A tryptophan on a strand of acyl-coenzyme A thioesterase THEM4, from Penicillium, is the most distinctive residue of the site considered here, which also includes leucines, prolines and several charged side chains. The binder is a two-helix, 63-residue minibinder. All structures and binding effects here are model predictions, and experiments might show otherwise.

Target: MRSLFEGYRPTFKPHSLGYEAESLLLLTPSQQMCYYDGKLFGGYIALLMDRILADCCKHKDKPAFTAYLNTSFNHSVPPSGPMLLRAWPEKVEGRKVFLKGSVRIPGKEAHDWVDAVRTDALFIRPKP

Starting binder: SNKEALLELFMEIVEDNKKDAKELIKKYKKGMSKKDFKKELKKLQRHFIDITEMFIEMFEELN

Structure prediction before any mutation:
Amino acid sequence: MRSLFEGYRPTFKPHSLGYEAESLLLLTPSQQMCYYDGKLFGGYIALLMDRILADCCKHKDKPAFTAYLNTSFNHSVPPSGPMLLRAWPEKVEGRKVFLKGSVRIPGKEAHDWVDAVRTDALFIRPKP
Amino acid sequence: SNKEALLELFMEIVEDNKKDAKELIKKYKKGMSKKDFKKELKKLQRHFIDITEMFIEMFEELN
Repeated sequence: MRSLFEGYRPTFKPHSLGYEAESLLLLTPSQQMCYYDGKLFGGYIALLMDRILADCCKHKDKPAFTAYLNTSFNHSVPPSGPMLLRAWPEKVEGRKVFLKGSVRIPGKEAHDWVDAVRTDALFIRPKP
Repeated sequence: SNKEALLELFMEIVEDNKKDAKELIKKYKKGMSKKDFKKELKKLQRHFIDITEMFIEMFEELN
């Protein structure tokens, strides 16, 4: 079985509230990851987003728990081709980390990358 | 094409890195310590290396 996260490789840069995370990803998913009409399964996209959001808010290598993941599907994501996963913190209140995320894909014109998927999320860091 | 889209994304990566570097330099000029400046610059360098490595690998895989 191929890993559901094959090709996923998060990178991090400083942010005032912690870190931004990005992963440039080239999917060649099996047909099992496609829903009707050869489009990438929305649940799989949400899984990828949950992963990068979690990586964005890790503390001392301990995972945070997903409290909610609100995902908007603005454009169909093809099952192949490049995509850029992004996650960044919006607000931190104690153990609560409010995050934003996106999946960017090429638009119809090569220079027009678009946010195909946007996520608002809340993750809870473990107690000290 | 997907290669053309990747070339455009590469330009975005470079511009983002330039913007982030300019912001860090401004913080240094406003009083950030030399030690902290070096630390933050290394983090920015690591990110640029990592994201450009992923770009190169992907560019080689596409037709």

The binder's first helix lies against the target's Trp113 and nearby residues, and its second runs from target Pro14 to Leu26. Each variant is made from the best design so far, the parent, and compared with it.

## Variant 1: E53A

Q: Binder Glu53, in the second helix, forms a salt bridge with target Arg9. In which direction does E53A shift predicted affinity?

A: Neither; affinity is likely about unchanged, and the parent stays. Alanine only grazes Arg9. The bridge seems dispensable, perhaps because binder Glu57 also pairs with that arginine.

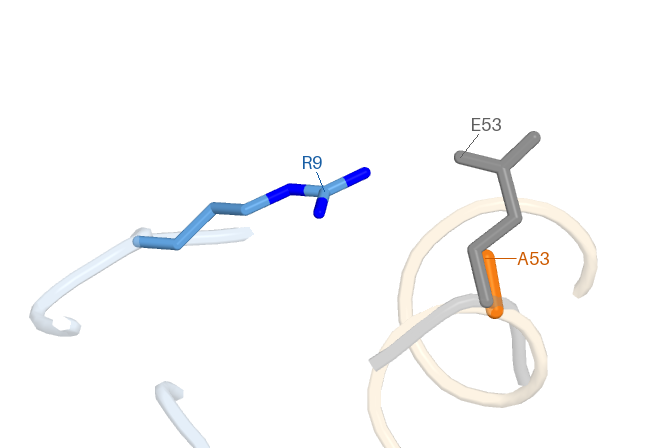
E53A beside target Arg9, with the old side chain gray, the new one orange and target residues blue. Here and below, any dashes link polar atoms that lie close in one sampled model; the text counts only contacts that most of the models share.

## Variant 2: L9E

Q: Binder Leu9, in the first helix, rests on target Leu24 and Trp113. Is my colleague right that the L9E variant binds more poorly than the parent?

A: Yes, far more poorly by prediction. The model cannot place this variant with any certainty. A carboxylate probably gives up too much hydration against these nonpolar side chains.

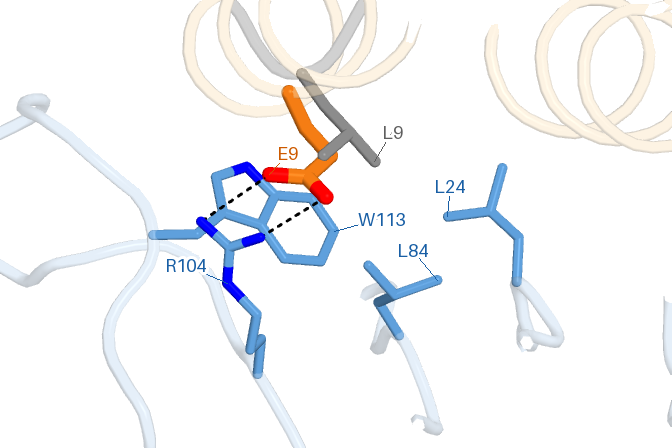
L9E with target Leu24, Leu84, Arg104 and Trp113.

## Variant 3: I51E

Q: Binder Ile51, in the second helix, only brushes target Thr11, Glu22 and Leu24. Will I51E let the binder engage more strongly?

A: No, predicted binding is much weaker, with no reliable bound arrangement. Even a light contact can be sensitive: the new charge may repel Glu22, or isoleucine may be needed to support the binder's fold.

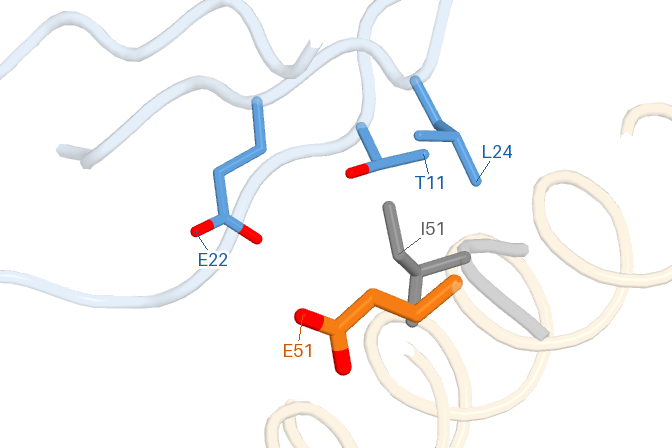
I51E, laid onto the parent's pose, with target Thr11, Glu22 and Leu24.

## Variant 4: K43G and M54R

Q: In the binder's second helix, Lys43 lies against target Pro14, and Met54 against target Arg9, Thr11 and Leu24. Which way do K43G and M54R together move affinity?

A: Upward; affinity likely rises, and this variant becomes the parent. Gly43 hardly reaches target Phe12 and Pro14. Arg54 keeps the contact with Leu24 and hydrogen-bonds to its backbone, which may outweigh sitting near the like charge of Arg9. Neither substitution is tested alone, so the credit cannot be divided.

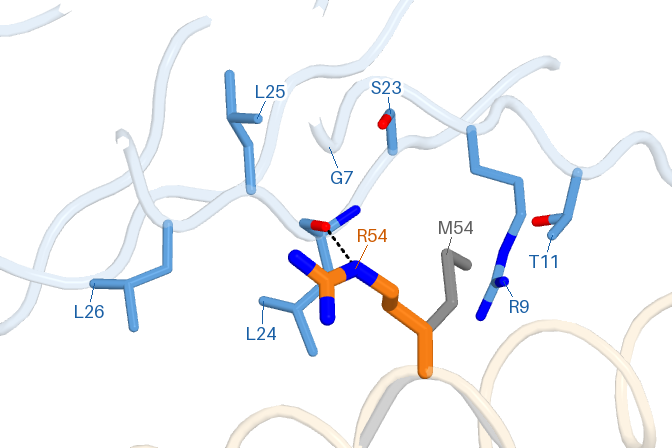
M54R with target Gly7, Arg9, Thr11 and the stretch from Ser23 to Leu26.

## Variant 5: D20Y and H47E

Q: Binder Asp20, in the first helix, forms a salt bridge with target Lys13. Binder His47, in the second, hydrogen-bonds to target Thr11 and Glu22 and lies along Thr11, Phe12 and Lys13. Does D20Y with H47E weaken binding, as my colleague thinks?

A: Yes, predicted binding falls sharply. Tyr20 still touches Lys13 and hydrogen-bonds to target Glu20, but the salt bridge is gone. Glu47 holds only Phe12, through packing and a backbone hydrogen bond. Either the lost bridge or an acid replacing Glu22's partner could be responsible.

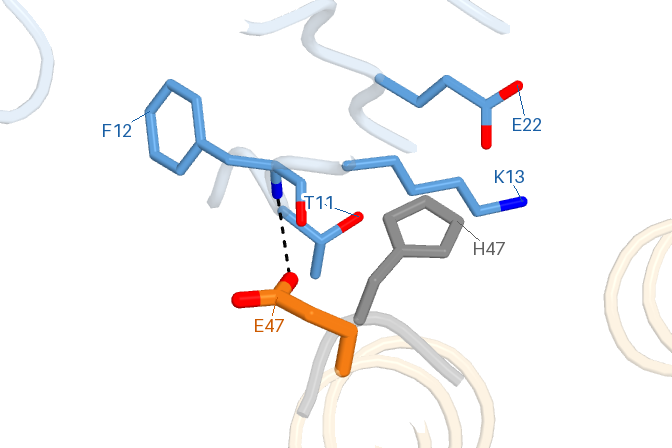
H47E with target Thr11, Phe12, Lys13 and Glu22.

## Variant 6: H47W

Q: Will H47W alone, replacing the binder histidine that spans target Thr11 to Lys13 and bonds to Thr11 and Glu22, strengthen engagement?

A: No, it is expected to bind about as strongly, and the parent stays. Tryptophan covers the same strand and keeps the hydrogen bond to Glu22, though not to Thr11. Both side chains offer a flat ring with an NH donor, which may be what this spot needs.

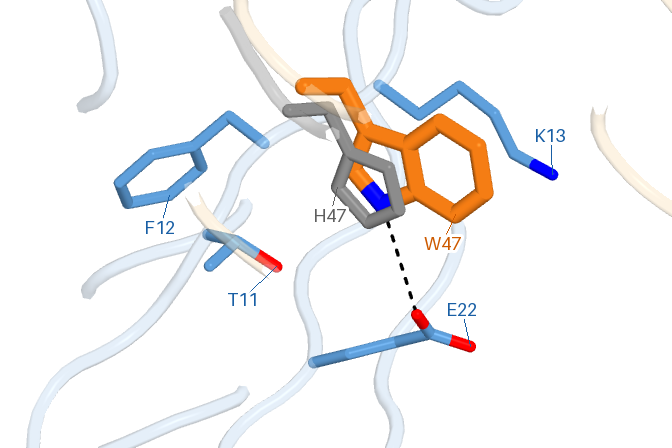
H47W with target Thr11, Phe12, Lys13 and Glu22.

## Variant 7: L9V

Q: L9V shortens the binder leucine that sits on target Leu24 and Trp113. Predict the direction of the shift in affinity.

A: Downward; affinity likely drops. Valine touches both residues and also target Pro82, but binder Ala5 loses its packing and backbone hydrogen bond with Trp113. The shorter, branched side chain seems to reseat the helix less favorably, so nonpolar character alone is apparently not enough.

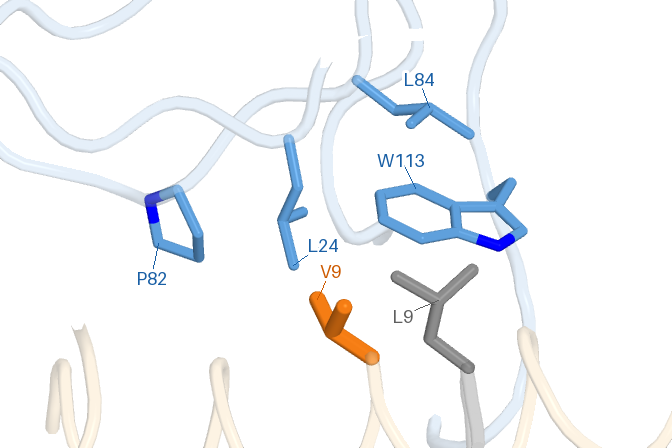
L9V with target Leu24, Pro82, Leu84 and Trp113.

## Variant 8: E8Y

Q: Binder Glu8, in the first helix, leans on His111 in a target loop. My colleague thinks E8Y binds more poorly than the parent. Do you agree?

A: No, it is predicted to bind more strongly, and it becomes the parent. Tyrosine contacts target Ala110 as well as His111. Its ring probably covers this loop better than a flexible acid does.

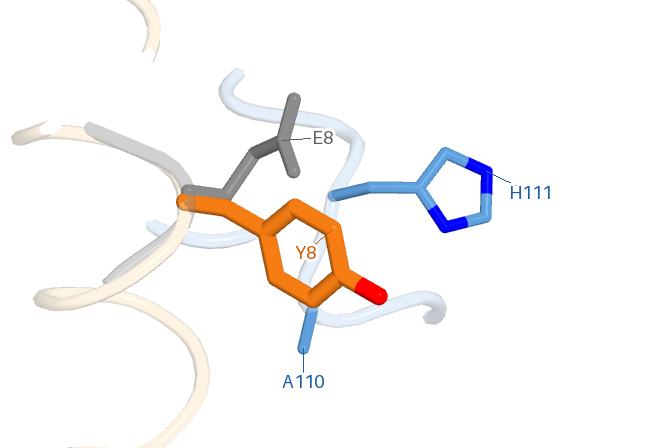
E8Y with target Ala110 and His111.

## Variant 9: H47L and E53Y

Q: Binder His47 bonds to target Thr11 and Glu22 while covering Thr11 to Lys13, and binder Glu53 now has no lasting target contact. Will H47L with E53Y tighten binding?

A: No, modelled binding is far weaker. Leu47 touches Thr11 and Lys13 but loses Phe12 and both hydrogen bonds, while Tyr53 makes no consistent contact. Position 47 is the likelier cause, since tryptophan there keeps a donor and is tolerated, but the tyrosine cannot be ruled out.

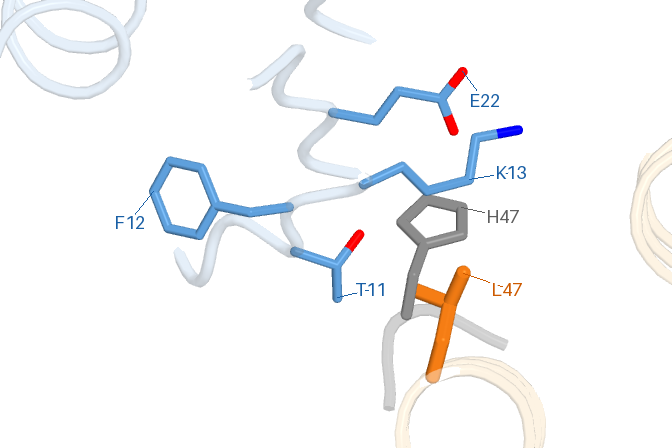
H47L with target Thr11, Phe12, Lys13 and Glu22.

## Variant 10: L44R

Q: Binder Leu44, in the second helix, skims target Lys13 and Pro14. Where does L44R take affinity?

A: Neither up nor down; it is likely similar, so the parent stays. Arginine lies on Pro14 and hydrogen-bonds to its backbone, while binder Leu9 loses contact with target Leu24. The gain and loss may cancel.

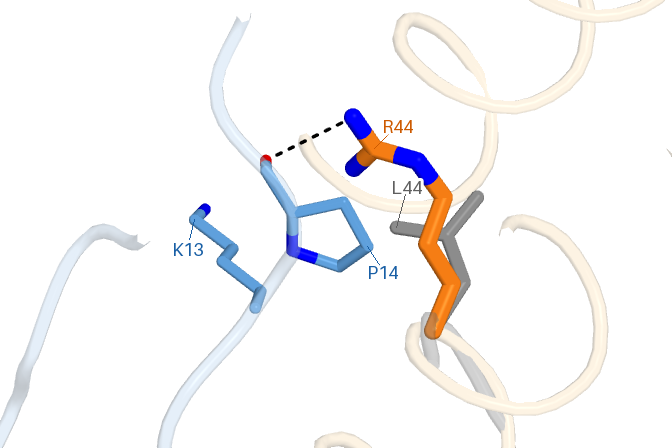
L44R with target Lys13 and Pro14.

## Variant 11: E4Q and L62M

Q: Binder Glu4, early in the first helix, touches target Ala110, and binder Leu62, in the tail, touches target Leu26. Is my colleague right to expect poorer binding from E4Q with L62M?

A: Yes, the prediction is poorer. Gln4 scarcely meets Ala110, while Met62 keeps Leu26 and adds target Pro82. With new contacts also appearing elsewhere, the interface offers no clear explanation, and neither substitution can be singled out.

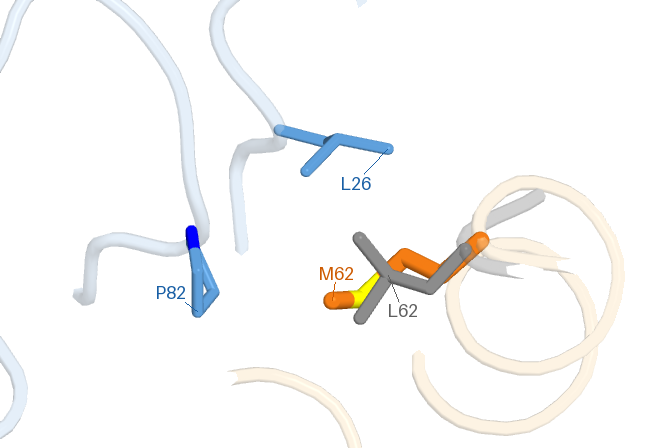
L62M with target Leu26 and Pro82.

## Variant 12: D50E

Q: Binder Asp50, in the second helix, sits against target Thr11. Will D50E give a stronger grip?

A: No, computed binding is about the same, and the parent stays. Glutamate also rests on Thr11 with the same charge, so its extra length seems to matter little.

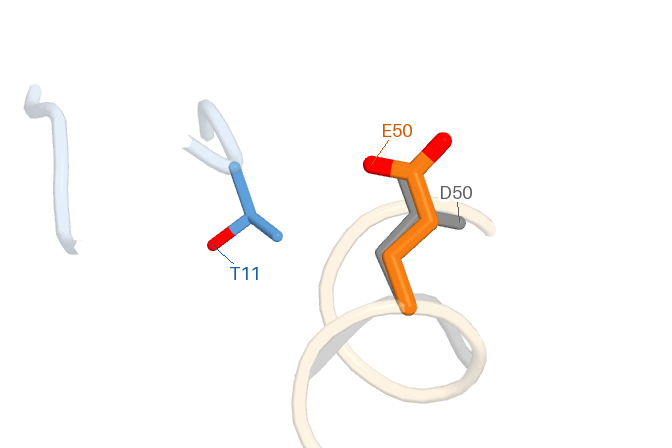
D50E with target Thr11.

## Variant 13: M58V

Q: Binder Met58, late in the second helix, spreads over target Leu24, Leu25, Leu26 and Pro82. In which direction does M58V shift affinity?

A: Upward; affinity likely rises, and this variant becomes the parent. Valine touches only Leu24 and Leu26, but binder Arg54 now lies against target Gly7 and hydrogen-bonds to its backbone. A compact side chain may let the helix settle better, helping a neighbor while making fewer contacts itself.

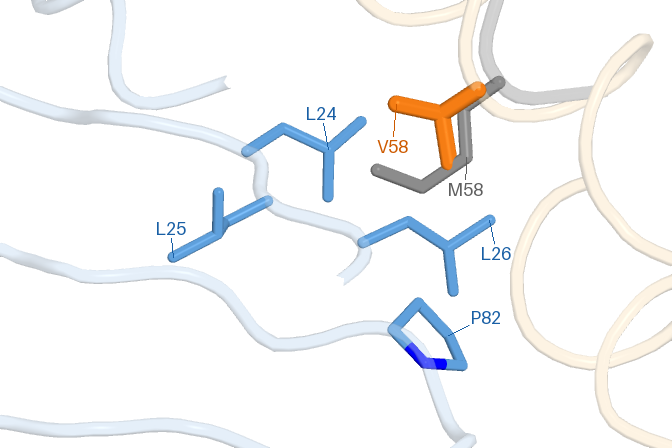
M58V with target Leu24, Leu25, Leu26 and Pro82.

## Variant 14: A5S

Q: Binder Ala5, in the first helix, nestles against target Pro106, Ala110 and Trp113, with a backbone hydrogen bond to the tryptophan. Does A5S bind more poorly, as my colleague believes?

A: No, predicted binding is comparable, and the parent stays. Serine loses Ala110 but keeps Pro106, Trp113 and the hydrogen bond. It is probably small enough to fit the same space.

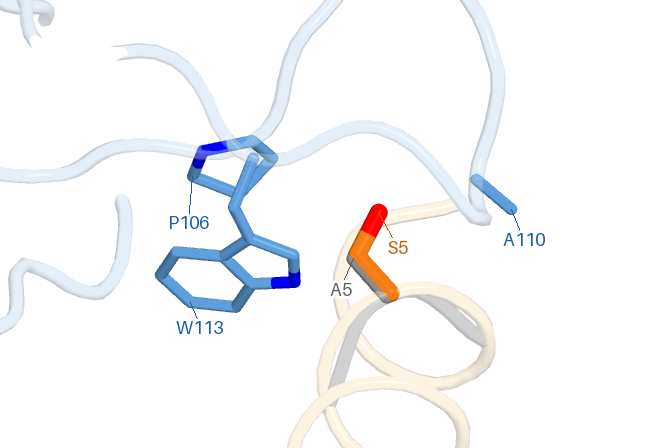
A5S with target Pro106, Ala110 and Trp113.

## Variant 15: A5N and Y8F

Q: Binder Ala5 fits against target Pro106, Ala110 and Trp113, and binder Tyr8 covers target Ala110 and His111. Will A5N with Y8F improve engagement?

A: No, it is expected to be much weaker. Phe8 keeps the tyrosine's contacts, whereas Asn5 retains the backbone hydrogen bond to Trp113 but no longer packs against it. Crowding at position 5 is plausible, although the missing hydroxyl at position 8 could contribute.

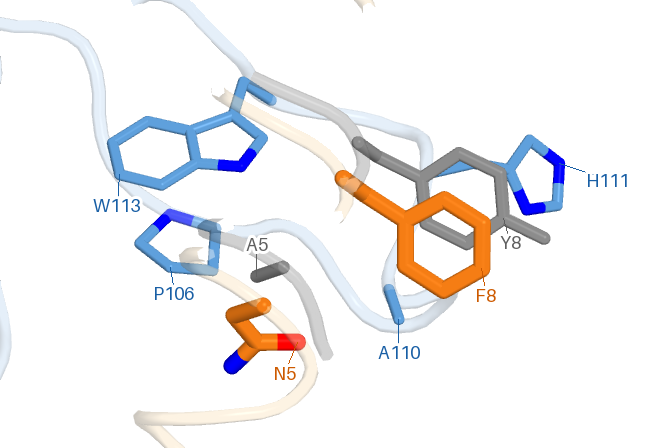
A5N and Y8F with target Pro106, Ala110, His111 and Trp113.

## Variant 16: A5I

Q: A5I puts a larger nonpolar side chain where binder Ala5 meets target Pro106, Ala110 and Trp113. Which way does affinity go?

A: Downward; it likely drops a long way. Isoleucine touches all three, but the backbone hydrogen bond to Trp113 disappears, as does binder Leu6's contact with that residue. Its bulk probably props the helix away. Taken with serine and asparagine, this suggests that size matters more than polarity here.

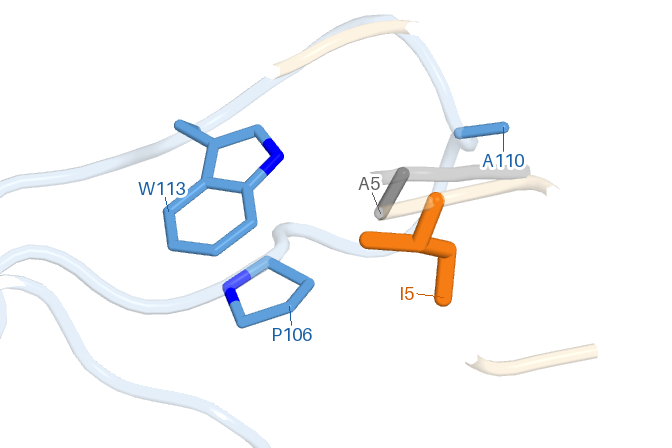
A5I with target Pro106, Ala110 and Trp113.

## Variant 17: E61R and L62R

Q: At the end of the binder's second helix, Glu61 grazes target Leu26, and binder Leu62 rests on it. My colleague expects E61R with L62R to bind more poorly. What is your opinion?

A: Your colleague agrees with the prediction, and the parent stays. Arg61 lies on Leu26 and hydrogen-bonds to its backbone, but Arg62 finds no stable partner. Losing leucine's fit may outweigh the new bond, though the two substitutions are not separated.

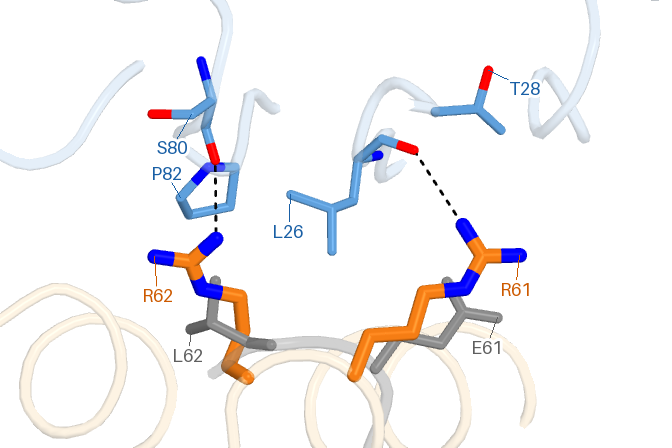
E61R and L62R with target Leu26, Thr28, Ser80 and Pro82.

## What the target wants

The best design is variant 13, which carries E8Y, K43G, M54R and M58V. It is predicted to bind far better than the starting binder, with a confidently modelled interface.

Final binder: SNKEALLYLFMEIVEDNKKDAKELIKKYKKGMSKKDFKKELKGLQRHFIDITERFIEVFEELN

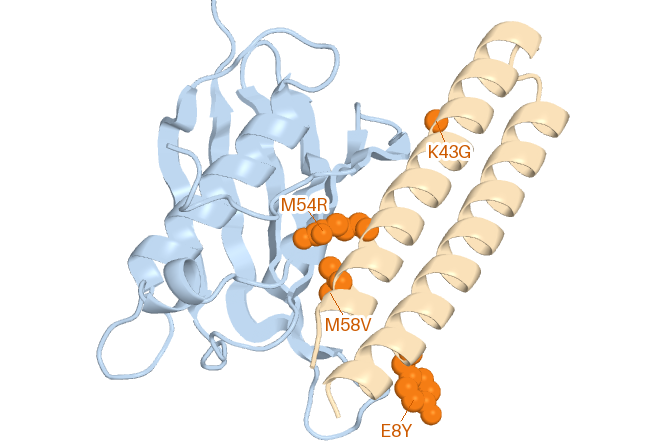
The final complex, with the target pale blue, the binder pale orange and side chains that differ from the start as orange spheres.

Around target Trp113, the predictions favor a small residue at binder position 5, alanine or serine, and leucine at position 9, where it also reaches target Leu24. Tyrosine at position 8 is preferred to glutamate against the target's Ala110 and His111.

Along the second helix, they favor a ring with a hydrogen-bond donor at position 47, histidine or tryptophan, facing target Thr11 to Lys13 and Glu22. Arginine at 54, introduced together with glycine at 43, bonds to the target backbone at Gly7 and Leu24. Compact valine suits position 58 against target Leu24 and Leu26, and leucine remains at 62, where replacements are tried only in pairs. Binder Glu12, Asp20 and Glu57 form salt bridges with target Arg104, Lys13 and Arg9, though none is tested alone. Positions 44, 50 and 53 each tolerate a single substitution.

The predictions argue against bulk at position 5, shortening at 9, glutamate at 9 or 51 and, less certainly, losing the donor ring at 47. They favor a close fit, and added contacts do not reliably bring higher predicted affinity.